# Reading a nanobody's interface with a Tenacibaculum DNA repair protein

The target is a DNA repair protein from Tenacibaculum, or possibly one domain of it, and the binder is a 122-residue nanobody.

Target sequence: MENNILKHKGYFGSIDIDFNENILFGKIIDIDDLVNYEAKTPSELKKVFLEAVEDYLDTCKEIGKIL

Starting nanobody: QVQLQESGGGLVQAGGSLRLSCAKSGRDERIHRMGWFRQAPGKEREFVAAIRWVKGTTNYADSVKGRFTILRDKGMNTAYLQMNSLEPEDTAVYYCAARTFVGPDPTKFDFWGQGTQVTVSS

Computed backbone of the complex, before any changes:
């Protein structure tokens, strides 16, 4: 079984499939917050993962959370 | 679990204004988008407005553009819908909605409030 993992700025994201809804989804791995993403295609999933990481970083900076 | 509470609905004369509020409480899941939908008697629920929580980007239904403004206060975990130049056709139950997944569809939401009635008299 091959590892399917997303990576951006040192963060990793899981890749899962919802066969009933025909969507891809995942979460940012190894952080103490819950940050989920989803999309209908692999290329869109990469885009929303990148957006999720950037949103998380911006929020952490805004509230002073140590990364 | 995410919980949403609307307030600010009521009766207003045509041409008037109302401001709806929606406070998010419950679990500490991060919000990606909040939005507003409405449902008039005998009609299907329709999208009104949405705001991207972190970036503040907005989307509006064509029927409300220029009259309604969606706003958010991240510190208070609250979204607002400022409704100006109200028309009788705006009469509906307005529902707050939230989405915690980051995704491309600005009209997809999973958590809903109980709704607040807005009635615009002619």

The target's site is acidic. It combines a strand, Asn36 to Ala39, with nearby Leu34 and a helical surface running from Glu44 to Ile63. Numbering is sequential along each chain, with no antibody scheme, and residues belong to the binder unless assigned to the target.

All structures and shifts in binding here are computed, and none has been checked by experiment. Each mutant is built from, and compared with, the best design so far, called the reference.

## Arginine 30 to isoleucine, arginine 99 to asparagine, phenylalanine 109 to methionine

In CDR1, Arg30 pairs with target Asp33 and touches target Tyr56, but sits near the target's positive Lys65. In CDR3, Arg99 pairs with target Glu38, while Phe109 has no lasting contact. Is this mutant an improvement?

Result: No, it is predicted to be on par. Ile30 keeps target Tyr56, and both salt bridges disappear. Relief of charge repulsion may offset their loss.

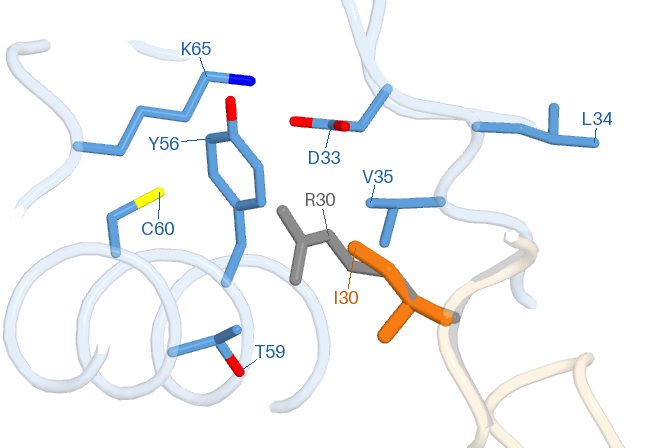
Arginine 30 to isoleucine near target Asp33, Tyr56 and Lys65, with the old side chain gray, the new one orange and the target's residues blue. Only one of the repeated predictions is pictured each time, with dashes for its possible hydrogen bonds; the text follows the consensus of the predictions, so the two can differ.

## Valine 102 to phenylalanine, glycine 103 to tryptophan

In CDR3, Val102 forms backbone hydrogen bonds with target Asn36 and Glu38 and nestles among target Tyr37, Val48, Glu51 and Ala52. Gly103 grazes target Glu38 and Val48. Do these changes reduce binding?

Result: Yes, predicted binding falls sharply. The nanobody cannot be placed reliably, so its contacts are unknown. Two large rings probably overcrowd the space.

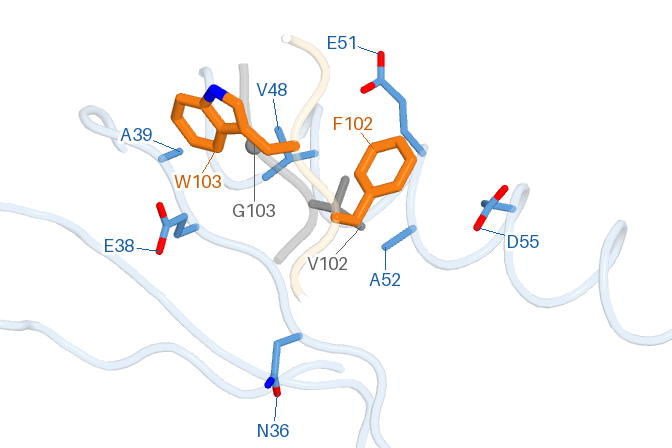
Valine 102 to phenylalanine and glycine 103 to tryptophan near target Glu38, Val48 and Ala52.

## Isoleucine 31 to valine, arginine 52 to lysine

Ile31 in CDR1 has no stable partner. Arg52 in CDR2 lies against target Glu51, forming salt bridges with it and target Asp55. If our budget covers only improvements, does this mutant qualify?

Result: It qualifies; predicted binding rises greatly, and this becomes the reference. Lys52 bridges only to target Glu51, while Arg30 leaves both target Asp33 and the repelling target Lys65. Lysine may fit better, but the two changes cannot be separated.

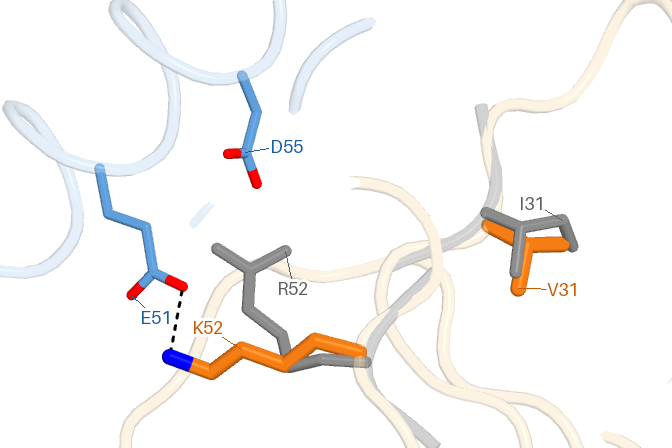
Arginine 52 to lysine and isoleucine 31 to valine, with target Glu51 and Asp55.

## Aspartate 28 to threonine, lysine 52 to arginine, lysine 55 to arginine

Asp28 in CDR1 holds no contact. In CDR2, Lys52 pairs with target Glu51 and Lys55 brushes target Asp55. What are these changes likely to do to binding?

Result: They are predicted to diminish it greatly. Arg52 switches to target Asp55, and Arg55 bridges target Asp55 and Asp58. The arginines may compete for one carboxylate.

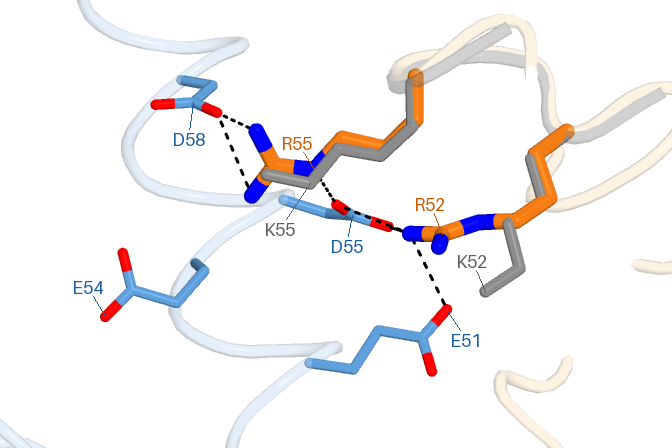
Lysines 52 and 55 to arginine near target Glu51, Asp55 and Asp58.

## Arginine 30 to isoleucine, lysine 55 to arginine, aspartate 110 to asparagine

Arg30 now only skims target Leu34, Lys55 brushes target Asp55, and Asp110 in CDR3 has no target partner. Does this mutant improve on the reference?

Result: No, it is a large predicted step backward. Ile30 meets target Asp33 and Tyr56, and Arg55 bridges target Asp55 and Asp58. However, Val54, Arg99 and Phe101 lose target Asp55, Glu38 and Tyr37 respectively, suggesting a wider disturbance.

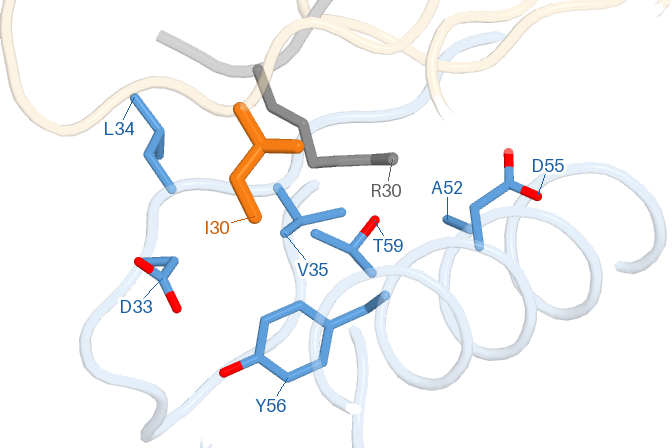
Arginine 30 to isoleucine near target Asp33, Leu34 and Tyr56.

## Valine 54 to serine, glycine 103 to serine, aspartate 110 to asparagine

Val54 in CDR2 rests against target Asp55, Gly103 grazes target Glu38 and Val48, and Asp110 makes no direct contact. Does binding suffer?

Result: Yes, it is predicted to weaken. Ser54 makes only glancing contact, while Ser103 meets target Glu38 and Pro104 meets target Val48. Arg99 and Phe101 again lose target Glu38 and Tyr37 respectively, so Asp110 may help shape CDR3.

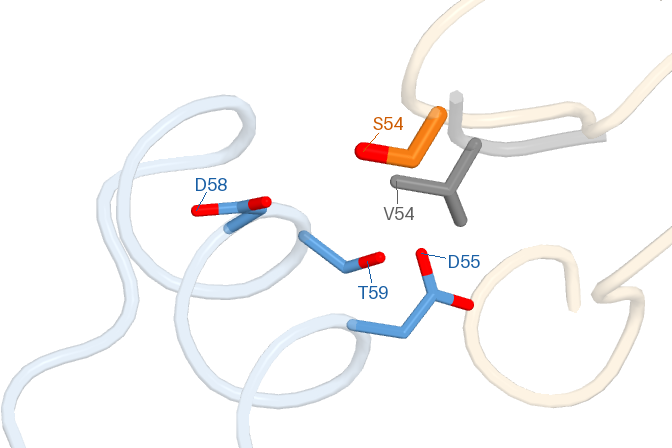
Valine 54 to serine near target Asp55 and Asp58.

## Arginine 30 to leucine, lysine 52 to arginine, aspartate 110 to asparagine

Arg30 skims target Leu34, Lys52 pairs with target Glu51, and Asp110 has no target partner. Does this mutant earn a place in our budget?

Result: It doesn't; computed binding drops steeply. Leu30 touches target Asp33, Tyr56 and Thr59, and Arg52 bridges target Glu51 and Asp55. The same CDR3 contacts vanish again, adding to the suspicion about Asn110.

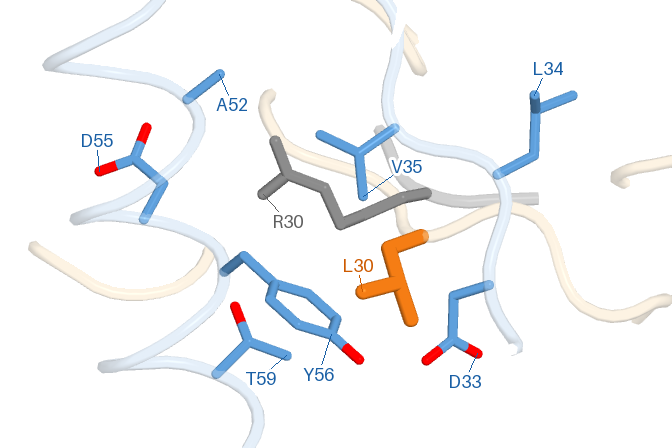
Arginine 30 to leucine near target Asp33, Tyr56 and Thr59.

## Arginine 30 to glycine, arginine 99 to tyrosine, phenylalanine 101 to lysine

Arg30 skims target Leu34 and Arg99 pairs with target Glu38. Phe101 in CDR3 lies along target Asn36, Tyr37 and Glu38. What should happen to binding?

Result: Likely nothing, the prediction says. Gly30 loses contact, Tyr99 hydrogen-bonds to target Glu38, and Lys101 keeps target Asn36 and Glu38. New packing of Pro104 against target Glu44 and Val48 may compensate for the losses.

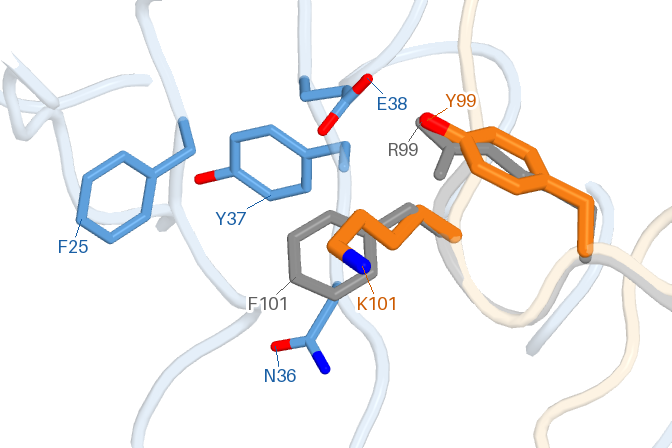
Phenylalanine 101 to lysine and arginine 99 to tyrosine near target Asn36 and Glu38.

## Histidine 32 to alanine, valine 54 to asparagine, phenylalanine 101 to glycine

His32 in CDR1 grazes target Glu51 and Asp55, Val54 rests on the latter, and Phe101 covers the target's strand. Is this an improvement?

Result: No, it is a major predicted setback. Asn54 hydrogen-bonds to target Asp55 and Thr59, but Gly101 hardly reaches target Asn36, and Val102 loses target Tyr37. A flexible glycine may loosen the hold on the strand.

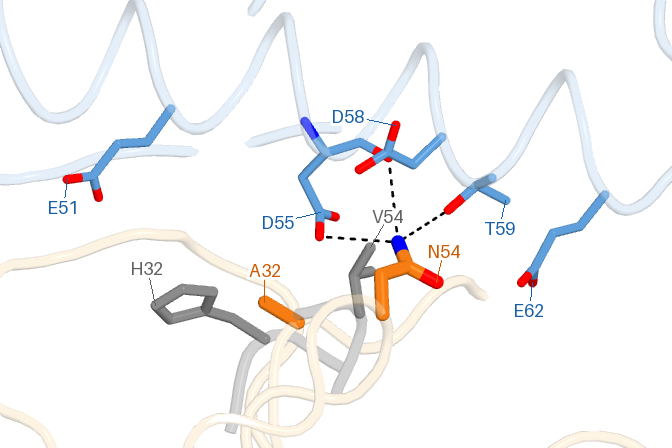
Valine 54 to asparagine and histidine 32 to alanine near target Glu51, Asp55 and Thr59.

## Glutamate 29 to tyrosine, lysine 55 to arginine, phenylalanine 101 to threonine

Glu29 in CDR1 has no lasting contact, Lys55 brushes target Asp55, and Phe101 covers target Asn36 to Glu38. Do these changes reduce binding?

Result: No, they increase predicted binding, and this becomes the reference. Thr101 keeps the strand contacts and adds a hydrogen bond to target Asn36. Arg55 bridges target Asp55 and Asp58, lies against target Glu54 and bonds to its backbone. Framework Lys74 settles against target Glu62. The added hydrogen bonds may help, as may shedding a negative charge near an acidic target.

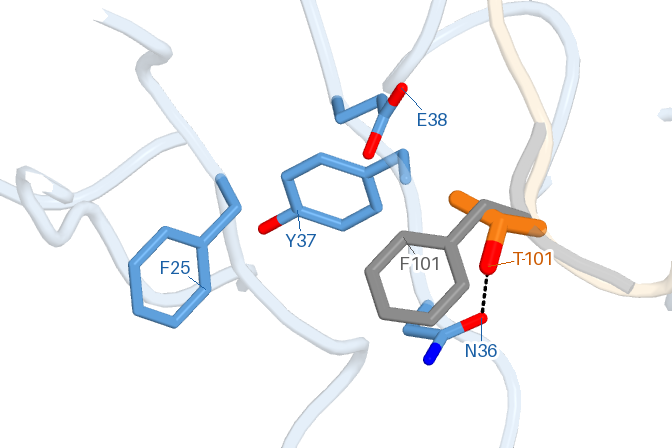
Phenylalanine 101 to threonine near target Asn36, Tyr37 and Glu38.

## Tyrosine 29 to arginine, glycine 103 to alanine

Tyr29 has no regular partner, and Gly103 grazes target Glu38 and Val48. If we pay only for gains, does this qualify?

Result: It doesn't; predicted binding is flat. Arg29 stays unengaged, Ala103 meets target Glu38, and Pro104 meets target Ala39 and Val48. There seems to be room for a methyl group at 103.

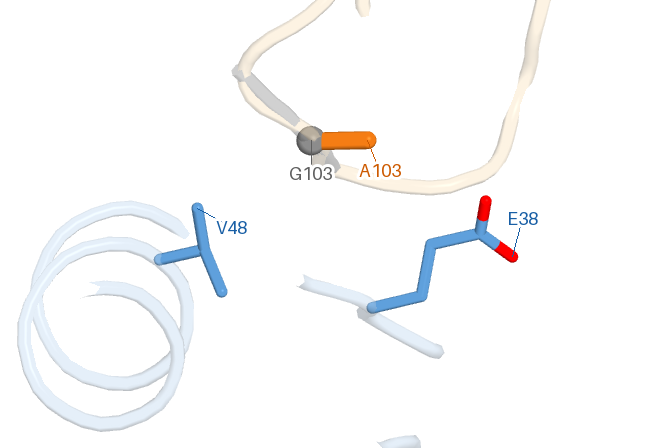
Glycine 103 to alanine near target Glu38 and Val48.

## Histidine 32 to tyrosine, valine 54 to serine, proline 104 to leucine

His32 grazes target Glu51 and Asp55, and Val54 rests on the latter. Pro104 in CDR3 skims target Glu38, Ala39, Glu44 and Val48. What is the likely effect?

Result: Hardly any is predicted. Tyr32 hydrogen-bonds to target Glu51, and Leu104 leans on target Glu44 and Val48. Ser54 touches only lightly and Arg55 loses target Glu54 and Asp55, so gains and losses may cancel.

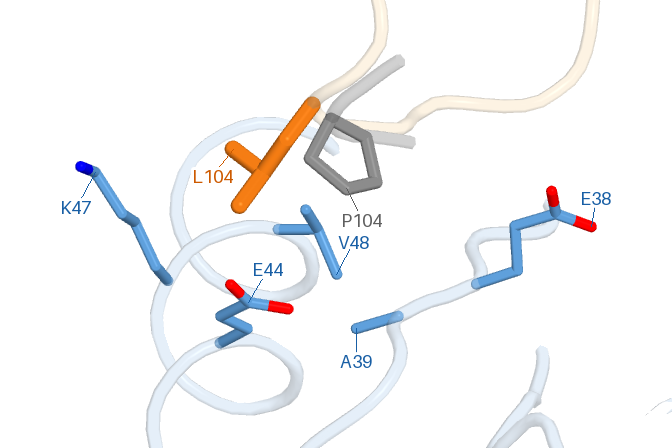
Proline 104 to leucine near target Glu44 and Val48.

## Arginine 30 to histidine, threonine 100 to valine

Arg30 skims target Leu34, and Thr100 in CDR3 just reaches target Asn36. Does this mutant beat the reference?

Result: No, it is predicted to be far worse. His30 meets target Val35, and Val100 still just reaches target Asn36. The contacts do not explain the drop.

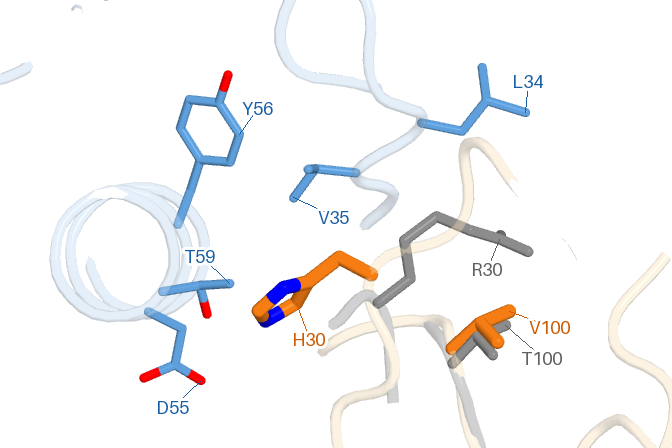
Arginine 30 to histidine and threonine 100 to valine, with target Leu34 and Val35.

## Histidine 32 to tyrosine, arginine 55 to serine, glycine 103 to isoleucine

His32 and Gly103 touch the target lightly, whereas Arg55 engages target Glu54, Asp55 and Asp58. Does binding weaken?

Result: Yes, modelled binding falls greatly. Tyr32 bonds to target Glu51 and Ile103 meets target Glu38, but Ser55 holds nothing. Losing arginine's network, adding bulk at 103, or both could be responsible.

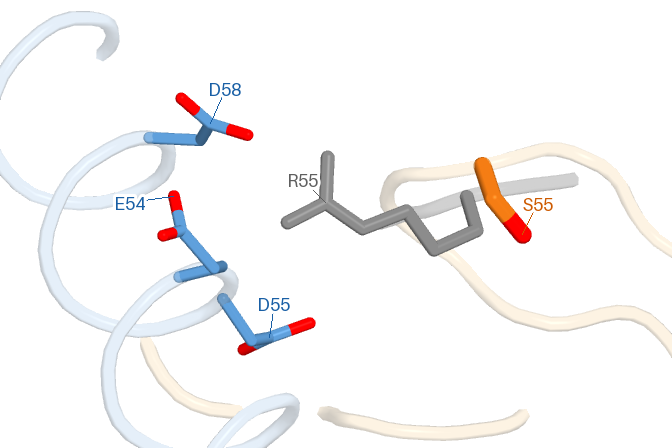
Arginine 55 to serine near target Glu54, Asp55 and Asp58.

## Tyrosine 29 to glutamate, threonine 101 to leucine

Tyr29 is unengaged, while Thr101 lines the target's strand and hydrogen-bonds to its Asn36. Is this mutant worth funding?

Result: It isn't; predicted binding goes far down. Glu29 touches target Leu34, while Leu101 loses the hydrogen bond and target Tyr37. Both the missing hydroxyl and the restored negative charge may hurt.

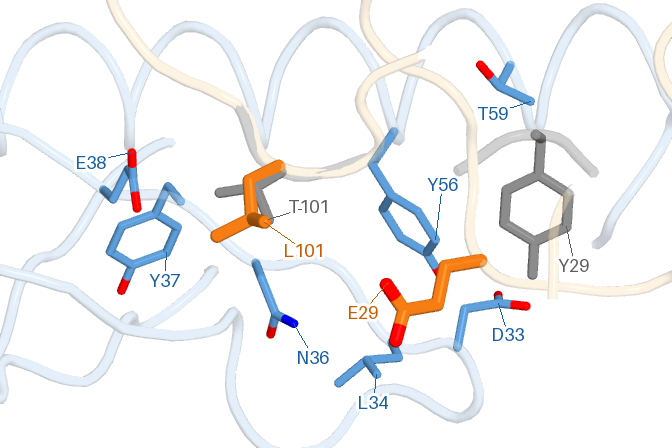
Threonine 101 to leucine and tyrosine 29 to glutamate near target Leu34, Asn36 and Tyr37.

## Tyrosine 29 to glutamate, valine 54 to arginine, valine 102 to leucine

Tyr29 has no partner, Val54 rests on target Asp55, and Val102 sits between the target's strand and helix. Where does binding go?

Result: It is expected to diminish sharply. Leu102 keeps the backbone bonds but loses target Val48. Arg54 engages target Asp55 and Thr59, while Lys52 loses target Glu51 and Arg55 loses target Glu54. The larger side chains may displace established contacts.

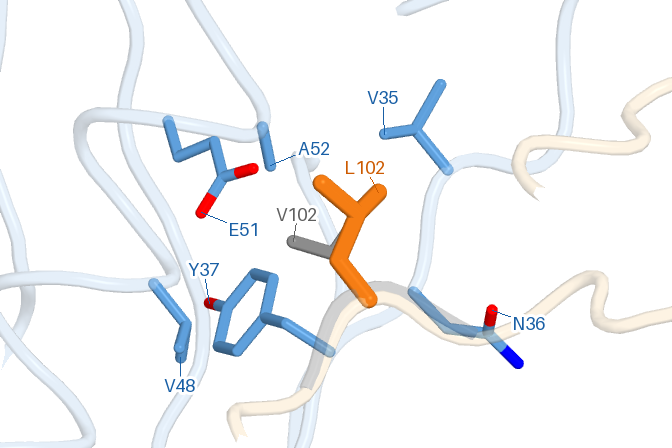
Valine 102 to leucine near target Tyr37, Val48 and Ala52.

## Lysine 52 to arginine, valine 54 to tyrosine, proline 104 to tyrosine

Lys52 pairs with target Glu51, Val54 rests on target Asp55, and Pro104 skims the surface around target Glu44. Is this an advance?

Result: No, it is a large predicted retreat. Arg52 keeps the bridge, Tyr54 spreads across target Asp55, Asp58 and Thr59, and Tyr104 makes little contact. Arg55 again loses target Glu54, perhaps pushed by its bulky neighbor.

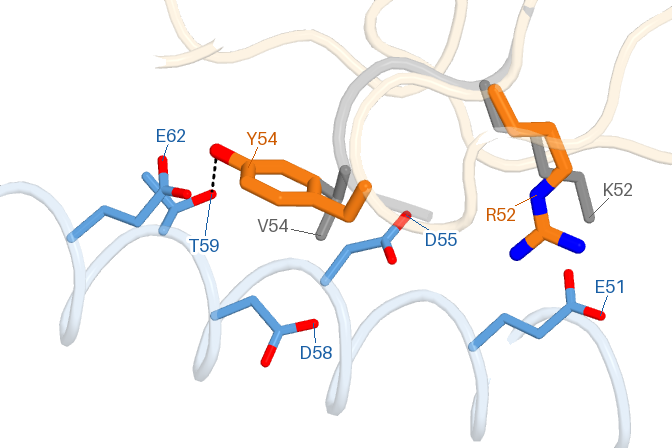
Valine 54 to tyrosine and lysine 52 to arginine near target Glu51, Asp55 and Thr59.

## Valine 31 to isoleucine, threonine 101 to tyrosine

Val31 has no stable contact, and Thr101 lies along the strand, bonded to target Asn36. Do these changes cost binding?

Result: Yes, the predicted loss is large. Ile31 remains unengaged, Tyr101 loses the hydrogen bond and target Tyr37, and Arg99 loses target Glu38. Tyrosine's hydroxyl probably sits too far out to replace threonine's.

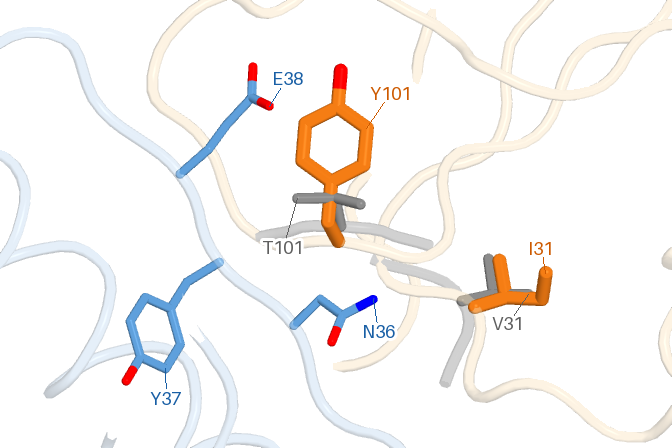
Threonine 101 to tyrosine and valine 31 to isoleucine, with target Asn36, Tyr37 and Glu38.

## Tyrosine 29 to phenylalanine, proline 104 to tyrosine

Tyr29 is unengaged, and Pro104 skims target Glu38, Ala39, Glu44 and Val48. What are these changes likely to do to binding?

Result: They are predicted to diminish it. Phe29 meets target Thr59 and Ile63, and Tyr104 meets target Glu44 and Lys47. These added contacts leave the decline unexplained.

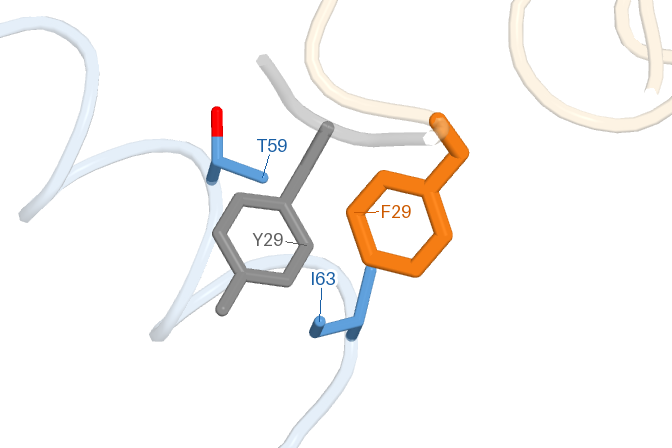
Tyrosine 29 to phenylalanine near target Thr59 and Ile63, with the old binder laid onto the new pose.

## What does this target want from a binder?

The best design carries isoleucine 31 to valine and arginine 52 to lysine, followed by glutamate 29 to tyrosine, lysine 55 to arginine and phenylalanine 101 to threonine. It is predicted to bind far better than the start, with a confidently modelled interface.

Final nanobody: QVQLQESGGGLVQAGGSLRLSCAKSGRDYRVHRMGWFRQAPGKEREFVAAIKWVRGTTNYADSVKGRFTILRDKGMNTAYLQMNSLEPEDTAVYYCAARTTVGPDPTKFDFWGQGTQVTVSS

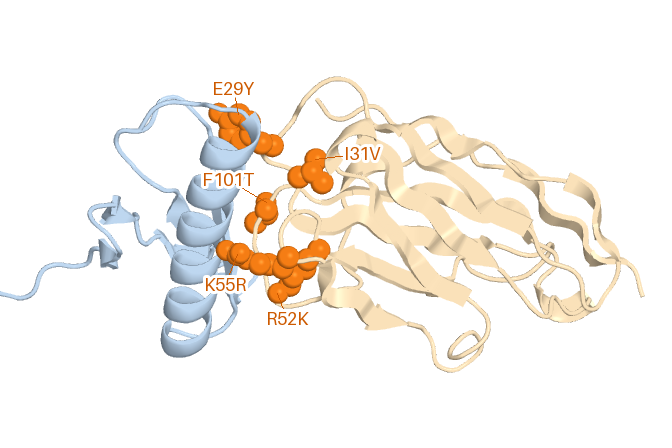
The final complex, with the target pale blue, the binder pale orange and side chains that differ from the start as orange spheres.

Along the target's strand, the predictions favor compact CDR3 side chains. Val102 pairs with the strand's backbone and fits against the helix, Thr101 offers a short hydrogen-bonding group to target Asn36, and position 103 stays glycine or alanine. Arg99 and Lys108 pair with target Glu38, although Arg99 appears replaceable.

Along the acidic helix, they favor well-placed positive charges: Lys52 for target Glu51, Arg55 for target Asp55 and Asp58, and Lys74 for target Glu62. A modest valine at 54 rests against target Asp55.

They disfavor mutants carrying bulky residues at 54, 102 or 103, arginine at 52, tyrosine at 104, asparagine at 110, or glycine, leucine or tyrosine at 101. Because the changes come in groups, each preference is an inference. Extra contacts alone often bring no predicted gain, so ask what each new contact displaces.